The target was a bacterial DUF3830 family protein.

Target sequence: MKRIKISFIDEKVEAVAVLLEDKAPETCKCIWNVLEKPFENYAVHAMWTGRELSLGIPAEKFPNDEGLNIPPENQTVIPIPGDLIWNAYFPYQWQGNPKPVYDFGIFYGRESRLLLPVGWRPSNRFGEIVENLSKFAEVAARCQIEGRKRLRVERLEK

Starting minibinder sequence: SERRVIIDVLVALSIDPDAEFTEEAMEILKKNPDAYEAYRRYKAGDPIGRHLTKDAVEELMRQ

The predicted pose of the binder on its target:
Amino acid sequence: MKRIKISFIDEKVEAVAVLLEDKAPETCKCIWNVLEKPFENYAVHAMWTGRELSLGIPAEKFPNDEGLNIPPENQTVIPIPGDLIWNAYFPYQWQGNPKPVYDFGIFYGRESRLLLPVGWRPSNRFGEIVENLSKFAEVAARCQIEGRKRLRVERLEK
Amino acid sequence: SERRVIIDVLVALSIDPDAEFTEEAMEILKKNPDAYEAYRRYKAGDPIGRHLTKDAVEELMRQ
């Protein structure tokens, strides 16, 4: 089973997740390919969904906008702690935004719902954190007070 | 509607704080001081959820 490491760069706290390749094969394939090189960006604490950090993936990581072609796979609206959630949005799907948006969602705590102001958002559950969730969640929760934090995501290979 | 544009901008920012919006969308956003303050905070990387009152967001969604 393919594994990835998700690290708070400045806080030096990391978690390990497994990719749910049998349940979300196209999502996992796409994410694994994006991670041929490590990926870094700011994670933003969710305003509506609960205990989530959203990690936007730059569109440049998806040649030919291929992230927009991932089908519904293993979808949920009620993520649990440790769930990795995928969403992609077309240009102008959010009015005023001419670029696609690629959301690598990390749920770190209980009582979350994939419910936005525009309604329920069934989303692909493609991974789960299996190591160090508790410490990762402590840092993630501080984003509510401290603002966005830098994450690095990378393959865990031999 | 202008209200829907405001909601969509804030949703996009909650996922991608580097998102850049059309000039028309930004003019609409600036007309609503609470929405524009949320925009500024997202762009600065500041905490946001506690500063947009639940009432303000719900009012935007009701209209």

All structures and effects on binding described here were computed, and none was measured.

## Variant 1

The modelled interface after R4E/S14V/A44Q/L52F was far less stable than that of the starting design, and no reliable pose emerged. Of the replaced residues, only Ser14 in the first helix had rested firmly on the target, against Trp48. A branched valine may have fitted poorly there, although the four mutations could not be separated.

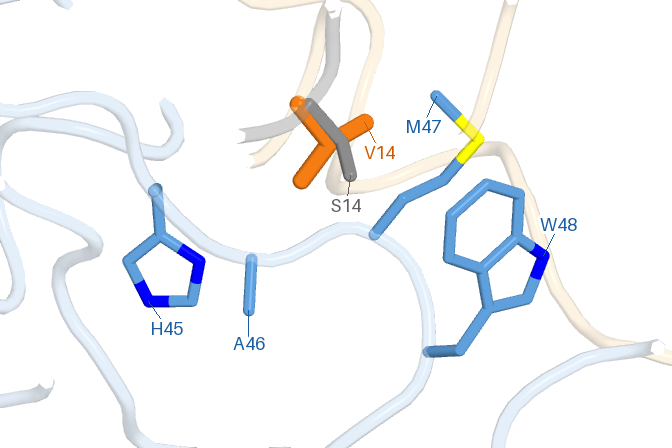
S14V beside target Met47 and Trp48, with the old side chain gray, the new one orange and target residues blue. The close-ups each come from a single predicted structure, whose polar contacts are dashed; only those that persist from model to model count as bonds in the text.

## Variant 2

Making T22D/H51Y lowered predicted binding. Binder loop residue 22 kept its packing and backbone hydrogen bond with target Gly96, while position 51 had no persistent contact before or after. The contacts did not account for the decline.

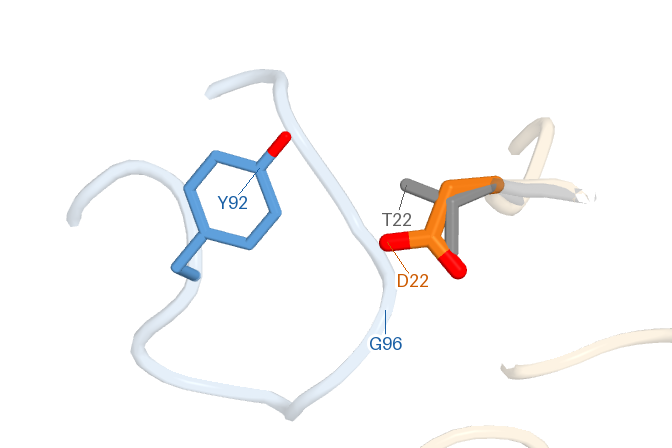
T22D near target Tyr92 and Gly96.

## Variant 3

For K43R/M61I, the computed effect on binding was unfavorable. Binder residue 43 still only grazed target Arg148, and Ile61 lay against target Pro117 as methionine had. The shorter, branched isoleucine may have covered the proline less well, but the unchanged contacts offered no clear explanation.

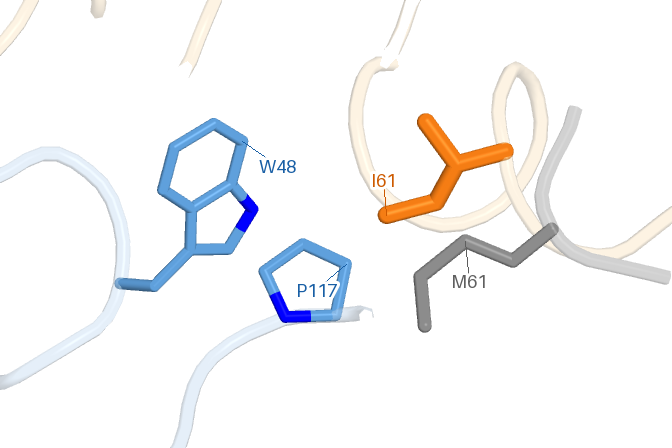
M61I near target Trp48 and Pro117.

## Variant 4

Taken alone, H51Y was predicted to bind less tightly than the starting design, which remained the best so far. Neither side chain at this position in the fourth helix steadily touched the target, so the effect was presumably indirect. This mutation could have accounted for the decline in variant 2.

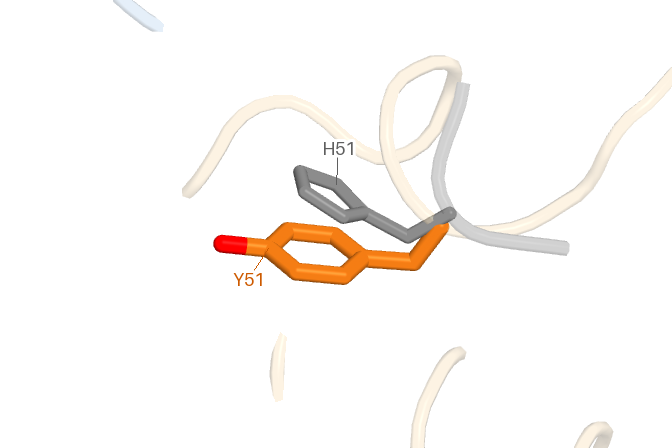
H51Y, with no target residue close enough to be drawn.

## Variant 5

The affinity of the D46I variant was estimated to be higher than that of the starting design, and it became the best design so far. Both side chains at this loop position only brushed target Gly147. Elsewhere, binder Arg4 settled against target Gln95, and Ala25 replaced Thr22 in packing on target Gly96. Removing a charge at the interface edge may have eased the fit, though the local contacts did not show how.

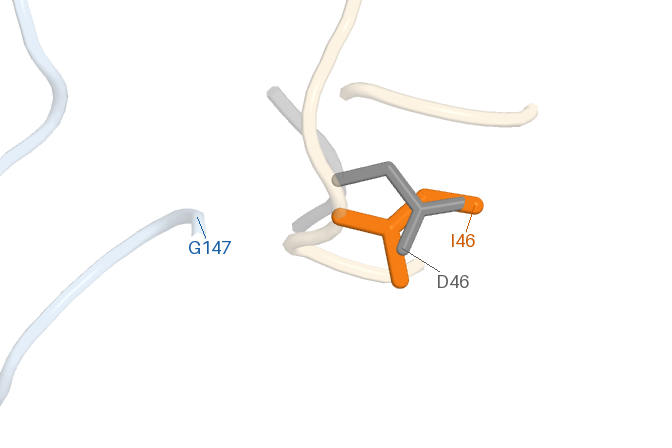
D46I next to target Gly147.

## Variant 6

After V11I, the modelled interface was about as stable as that of the best design so far, and the mutation was not kept. In the first helix, isoleucine retained valine's contacts with target Trp48 and Trp94 but exchanged Pro117 for Leu116 and Val118. This hydrophobic patch apparently accepted an extra carbon without rewarding it.

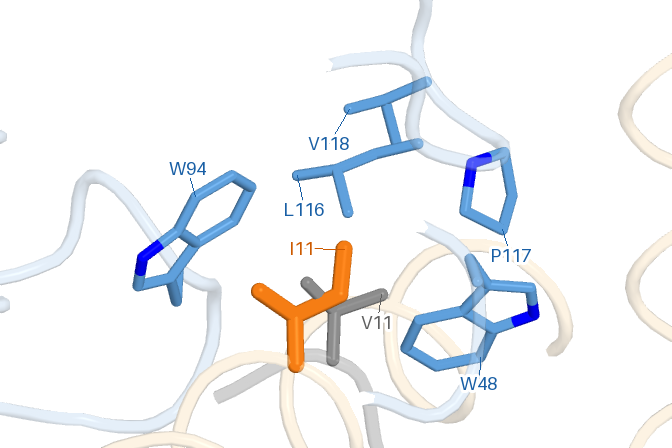
V11I among target Trp48, Trp94, Leu116, Pro117 and Val118.

## Variant 7

Introducing D8Y/P47V sharply reduced predicted binding and left the binder's placement uncertain. Binder Asp8 had packed against target Trp94 and Gln95 and hydrogen-bonded to the Gln95 backbone, while binder Pro47 had lain against target Ile145, Glu146 and Gly147. A bulky tyrosine would struggle to reproduce aspartate's short polar link, but losing the rigid proline may also have mattered.

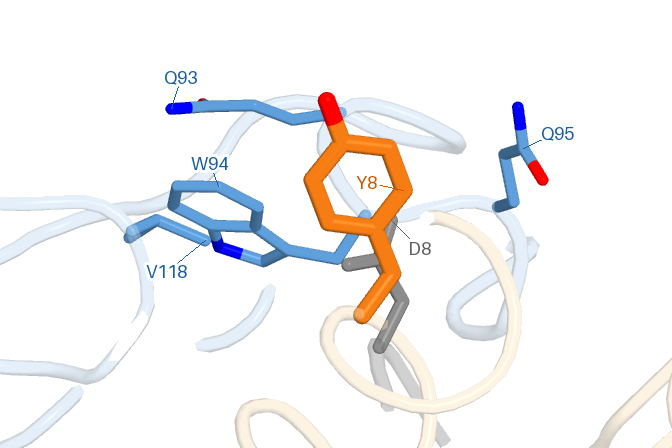
D8Y near target Trp94 and Gln95.

## Variant 8

The prediction for S14N/D18Y/T22H/K54F was strongly unfavorable, with no dependable pose. In the best design so far, Ser14 hydrogen-bonded to target Trp48, Lys54 packed along target Met47 and Trp48, and Thr22 held the backbone link to target Gly96; Asp18 was peripheral. Larger side chains at positions 14 and 54 may have crowded the tryptophan, though neither was tested singly.

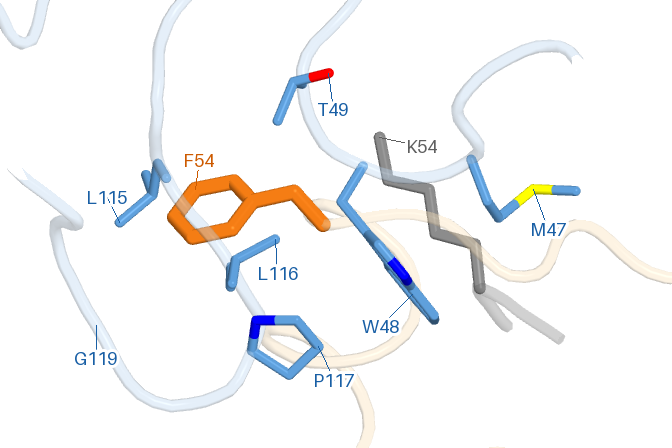
K54F near target Met47 and Trp48, with the variant laid onto the earlier design's pose.

## Variant 9

On its own, T22D was expected to bind about as tightly as the best design so far and was not adopted. Asp22 preserved the backbone bond to target Gly96 and added packing there, while binder Arg4 and Ala25 lost their contacts with target Gln95 and Gly96, respectively. These changes may have cancelled out.

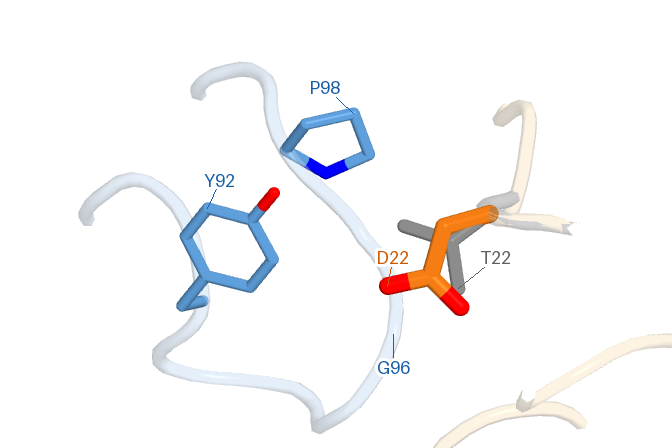
T22D beside target Tyr92, Gly96 and Pro98.

## Variant 10

The estimated affinity of I15V/E20R/P47S/T53S was far below that of the best design so far. Shortening binder Ile15 lost target Tyr89, and Ser53 gave up threonine's contacts with target Met47 and Trp48. Ser47 traded packing along target residues 145–147 for a hydrogen bond to the Gln144 backbone, while position 20 stayed marginal. A new salt bridge from binder Asp18 to target Arg148 apparently could not offset the lost nonpolar contact.

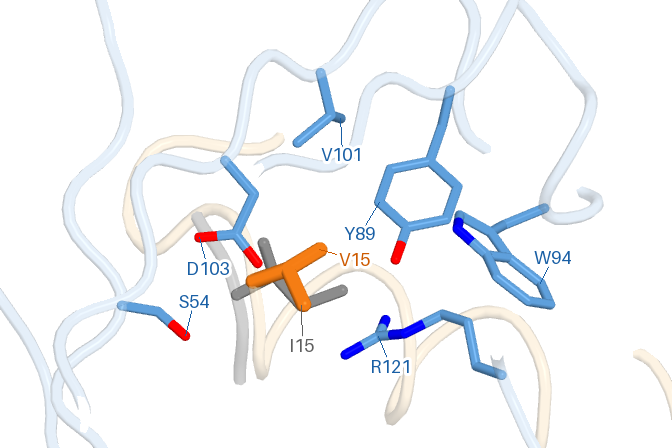
I15V near target Tyr89, Trp94, Val101 and Asp103.

## Variant 11

The interface after S1K/D16G was predicted to be less stable than in the best design so far. Binder Ser1 and Asp16 lost their faint contacts with target Gln95 and Val101, respectively, and binder Pro17 shifted off target Val44. Glycine may have loosened the loop following the first helix, although its effect was not isolated.

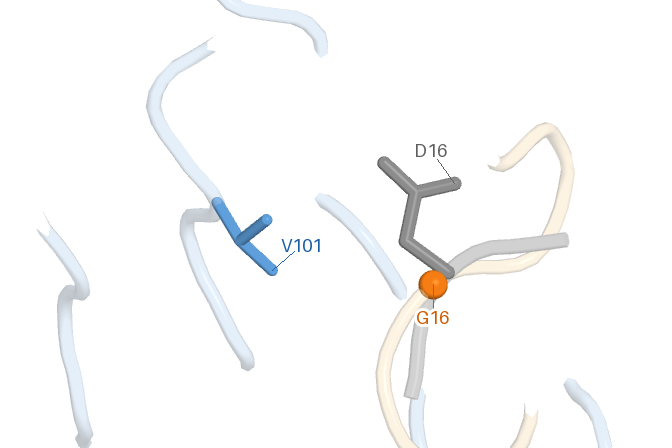
D16G near target Val101.

## Variant 12

With I7R/D8T/P17L/A25Y, predicted binding fell steeply, and no convincing pose was found. Binder Ile7 had only skimmed target Pro117, whereas Pro17 and Ala25 had packed on target Val44 and Gly96, respectively. As in variant 7, the aspartate bonded to the target's Gln95 backbone was replaced, which suggested, without establishing, that it helped position the first helix.

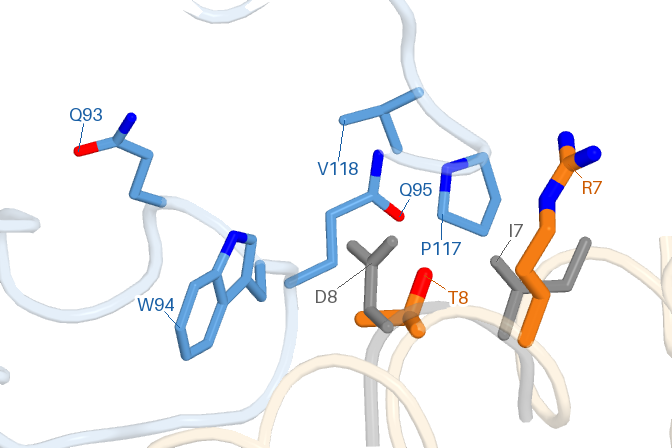
D8T and I7R near target Trp94, Gln95 and Pro117.

## Variant 13

The computed verdict on R4F/V5A/S14G/I48L was highly unfavorable, and the binding position was again unresolved. Binder Arg4 and Val5 had both leaned on target Gln95, and Ile48 on target Met47. Gly14 removed the hydroxyl available to target Trp48 and could also have weakened the first helix, but no single cause could be assigned.

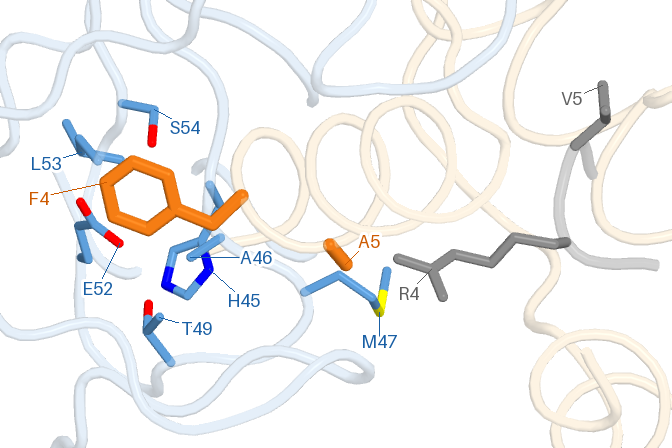
R4F and V5A with target His45, Ala46 and Met47, the variant being laid onto the earlier design's pose.

## Variant 14

Taken together, R4Q/T22D/T53L/E58D was predicted to bind more tightly than the D46I design and replaced it as the best so far, with all four mutations carried forward. In the fourth helix, Asp58 hydrogen-bonded to target Trp48, which glutamate had not steadily touched, and Leu53 kept target Met47 while releasing Trp48. Gln4 loosened its hold on target Gln95, binder Asp8 gained a further hydrogen bond to that residue, and Asp22 packed on target Gly96.

The shorter acid at position 58 may have been better placed to accept a bond from the indole nitrogen. Only T22D had been tested alone, with a neutral result, so the gain probably involved the other mutations.

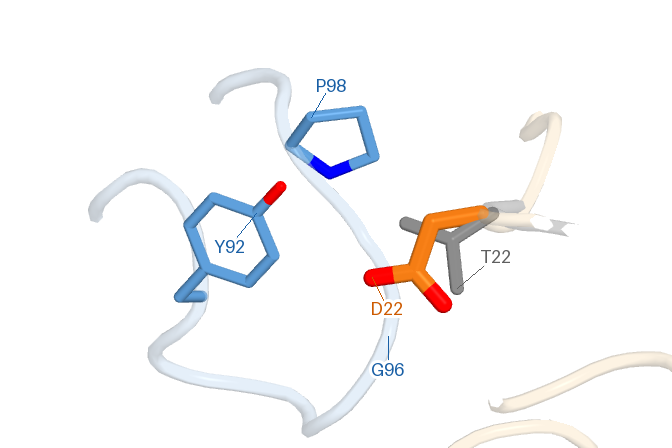
T22D alongside target Tyr92, Gly96 and Pro98.

## Variant 15

For P17D/P47R/K54V/V57S, affinity was estimated to be much lower than that of the best design so far. Binder Asp17 and Asp18 formed salt bridges with target Arg148, and Val54 retained lysine's partners. However, Ser57 lost target Pro117, Arg47 moved from target Glu146 and Gly147 to Ile145, and binder Arg50 lost its hydrogen bond to target His45. As in variant 10, charge pairing at Arg148 did not appear to compensate for disturbed packing.

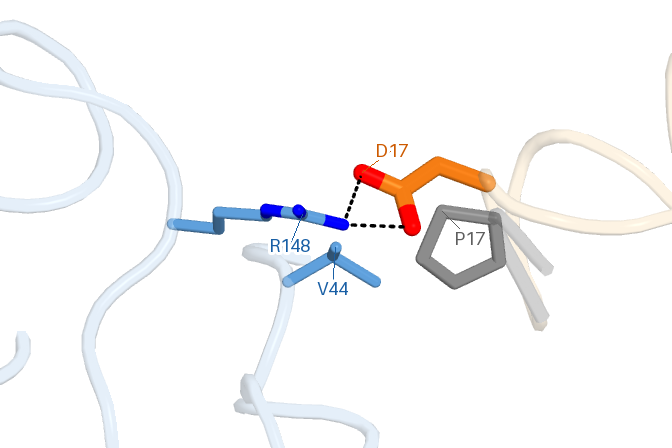
P17D near target Val44 and Arg148.

## Variant 16

The modelled interface after D8E/P17R/D22Q/R50Q was far less stable than in the best design so far, with no trustworthy pose. Binder Asp8 had hydrogen-bonded to target Gln95, Asp22 to Gly96, and Arg50 to His45 and Ala46, so several polar links were at risk together. Arginine at position 17 may also have been repelled by target Arg148, against which the proline had rested.

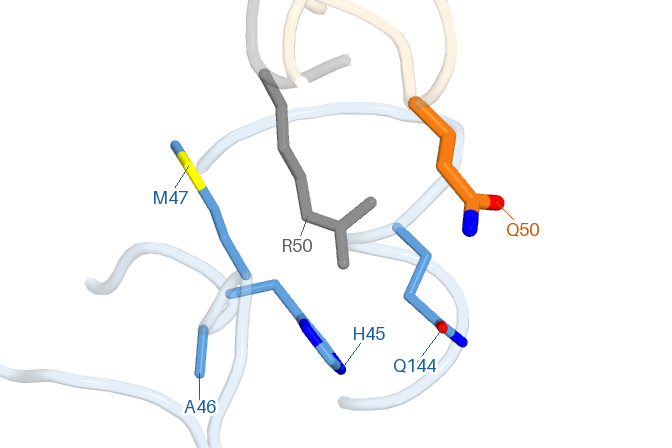
R50Q near target His45, Ala46, Met47 and Gln144, with the variant laid onto the earlier design's pose.

## Variant 17

Making A12L/R50W raised predicted binding, and this variant became the best design so far. In the first helix, Ala12 had touched only target Trp94, whereas leucine also reached Tyr89, Asn97 and Val101, plausibly filling unused, largely nonpolar space. Binder Trp50 gave up arginine's contact with target Gln144 but packed on Ala46 and Met47 and hydrogen-bonded to the His45 backbone. Binder Glu20 also gained a salt bridge with target Lys99. Either mutation, or both, could have produced the improvement.

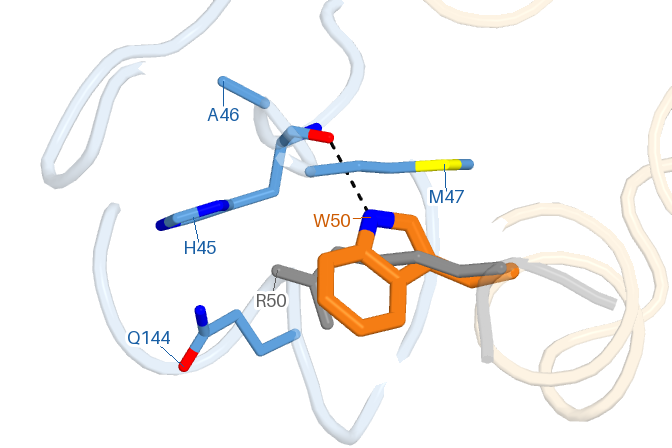
R50W beside target His45, Ala46, Met47 and Gln144.

## Variant 18

The computed effect of D22R was strongly unfavorable relative to the best design so far, and a reliable pose was lost. Binder Asp22 had by now acquired a hydrogen bond and packing with target Tyr92, alongside its links to Gly96. Since threonine and aspartate had both been accommodated, arginine's length or positive charge was the likely problem.

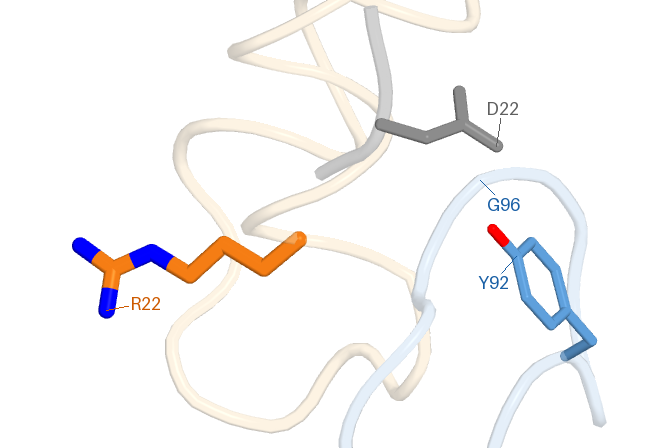
D22R near target Tyr92 and Gly96, with the variant laid onto the earlier design's pose.

## The resulting design

Variant 17 was the best overall, carrying R4Q/A12L/T22D/D46I/R50W/T53L/E58D. Its interface was confidently modelled, and its predicted binding was far better than that of the starting design.

Final sequence: SERQVIIDVLVLLSIDPDAEFDEEAMEILKKNPDAYEAYRRYKAGIPIGWHLLKDAVDELMRQ

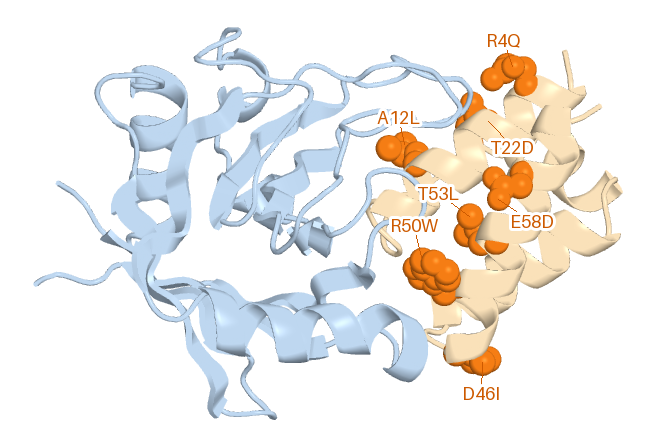
The final complex, with the target pale blue, the binder pale orange and side chains that differ from the start as orange spheres.

The predictions favored nonpolar coverage of two target regions. Binder Val11, Leu12 and Ile15 covered the surface around target Tyr89 and Trp94, while Trp50, Leu53, Lys54, Val57 and Met61 lined target Met47, Trp48 and Pro117. Small polar residues complemented this packing, with binder Asp8 at target Gln95, Ser14 and Asp58 at Trp48, and Asp22 at Tyr92 and Gly96. At the edge, isoleucine was preferred to aspartate at binder position 46.

The clearest mutations to avoid were D22R and H51Y, each unfavorable on its own. Less directly, since they were changed only in combination, the predictions favored retaining binder Asp8, Ser14, Pro17 and Pro47, keeping nonpolar bulk at positions 15 and 57, and not trading packing for salt bridges to target Arg148.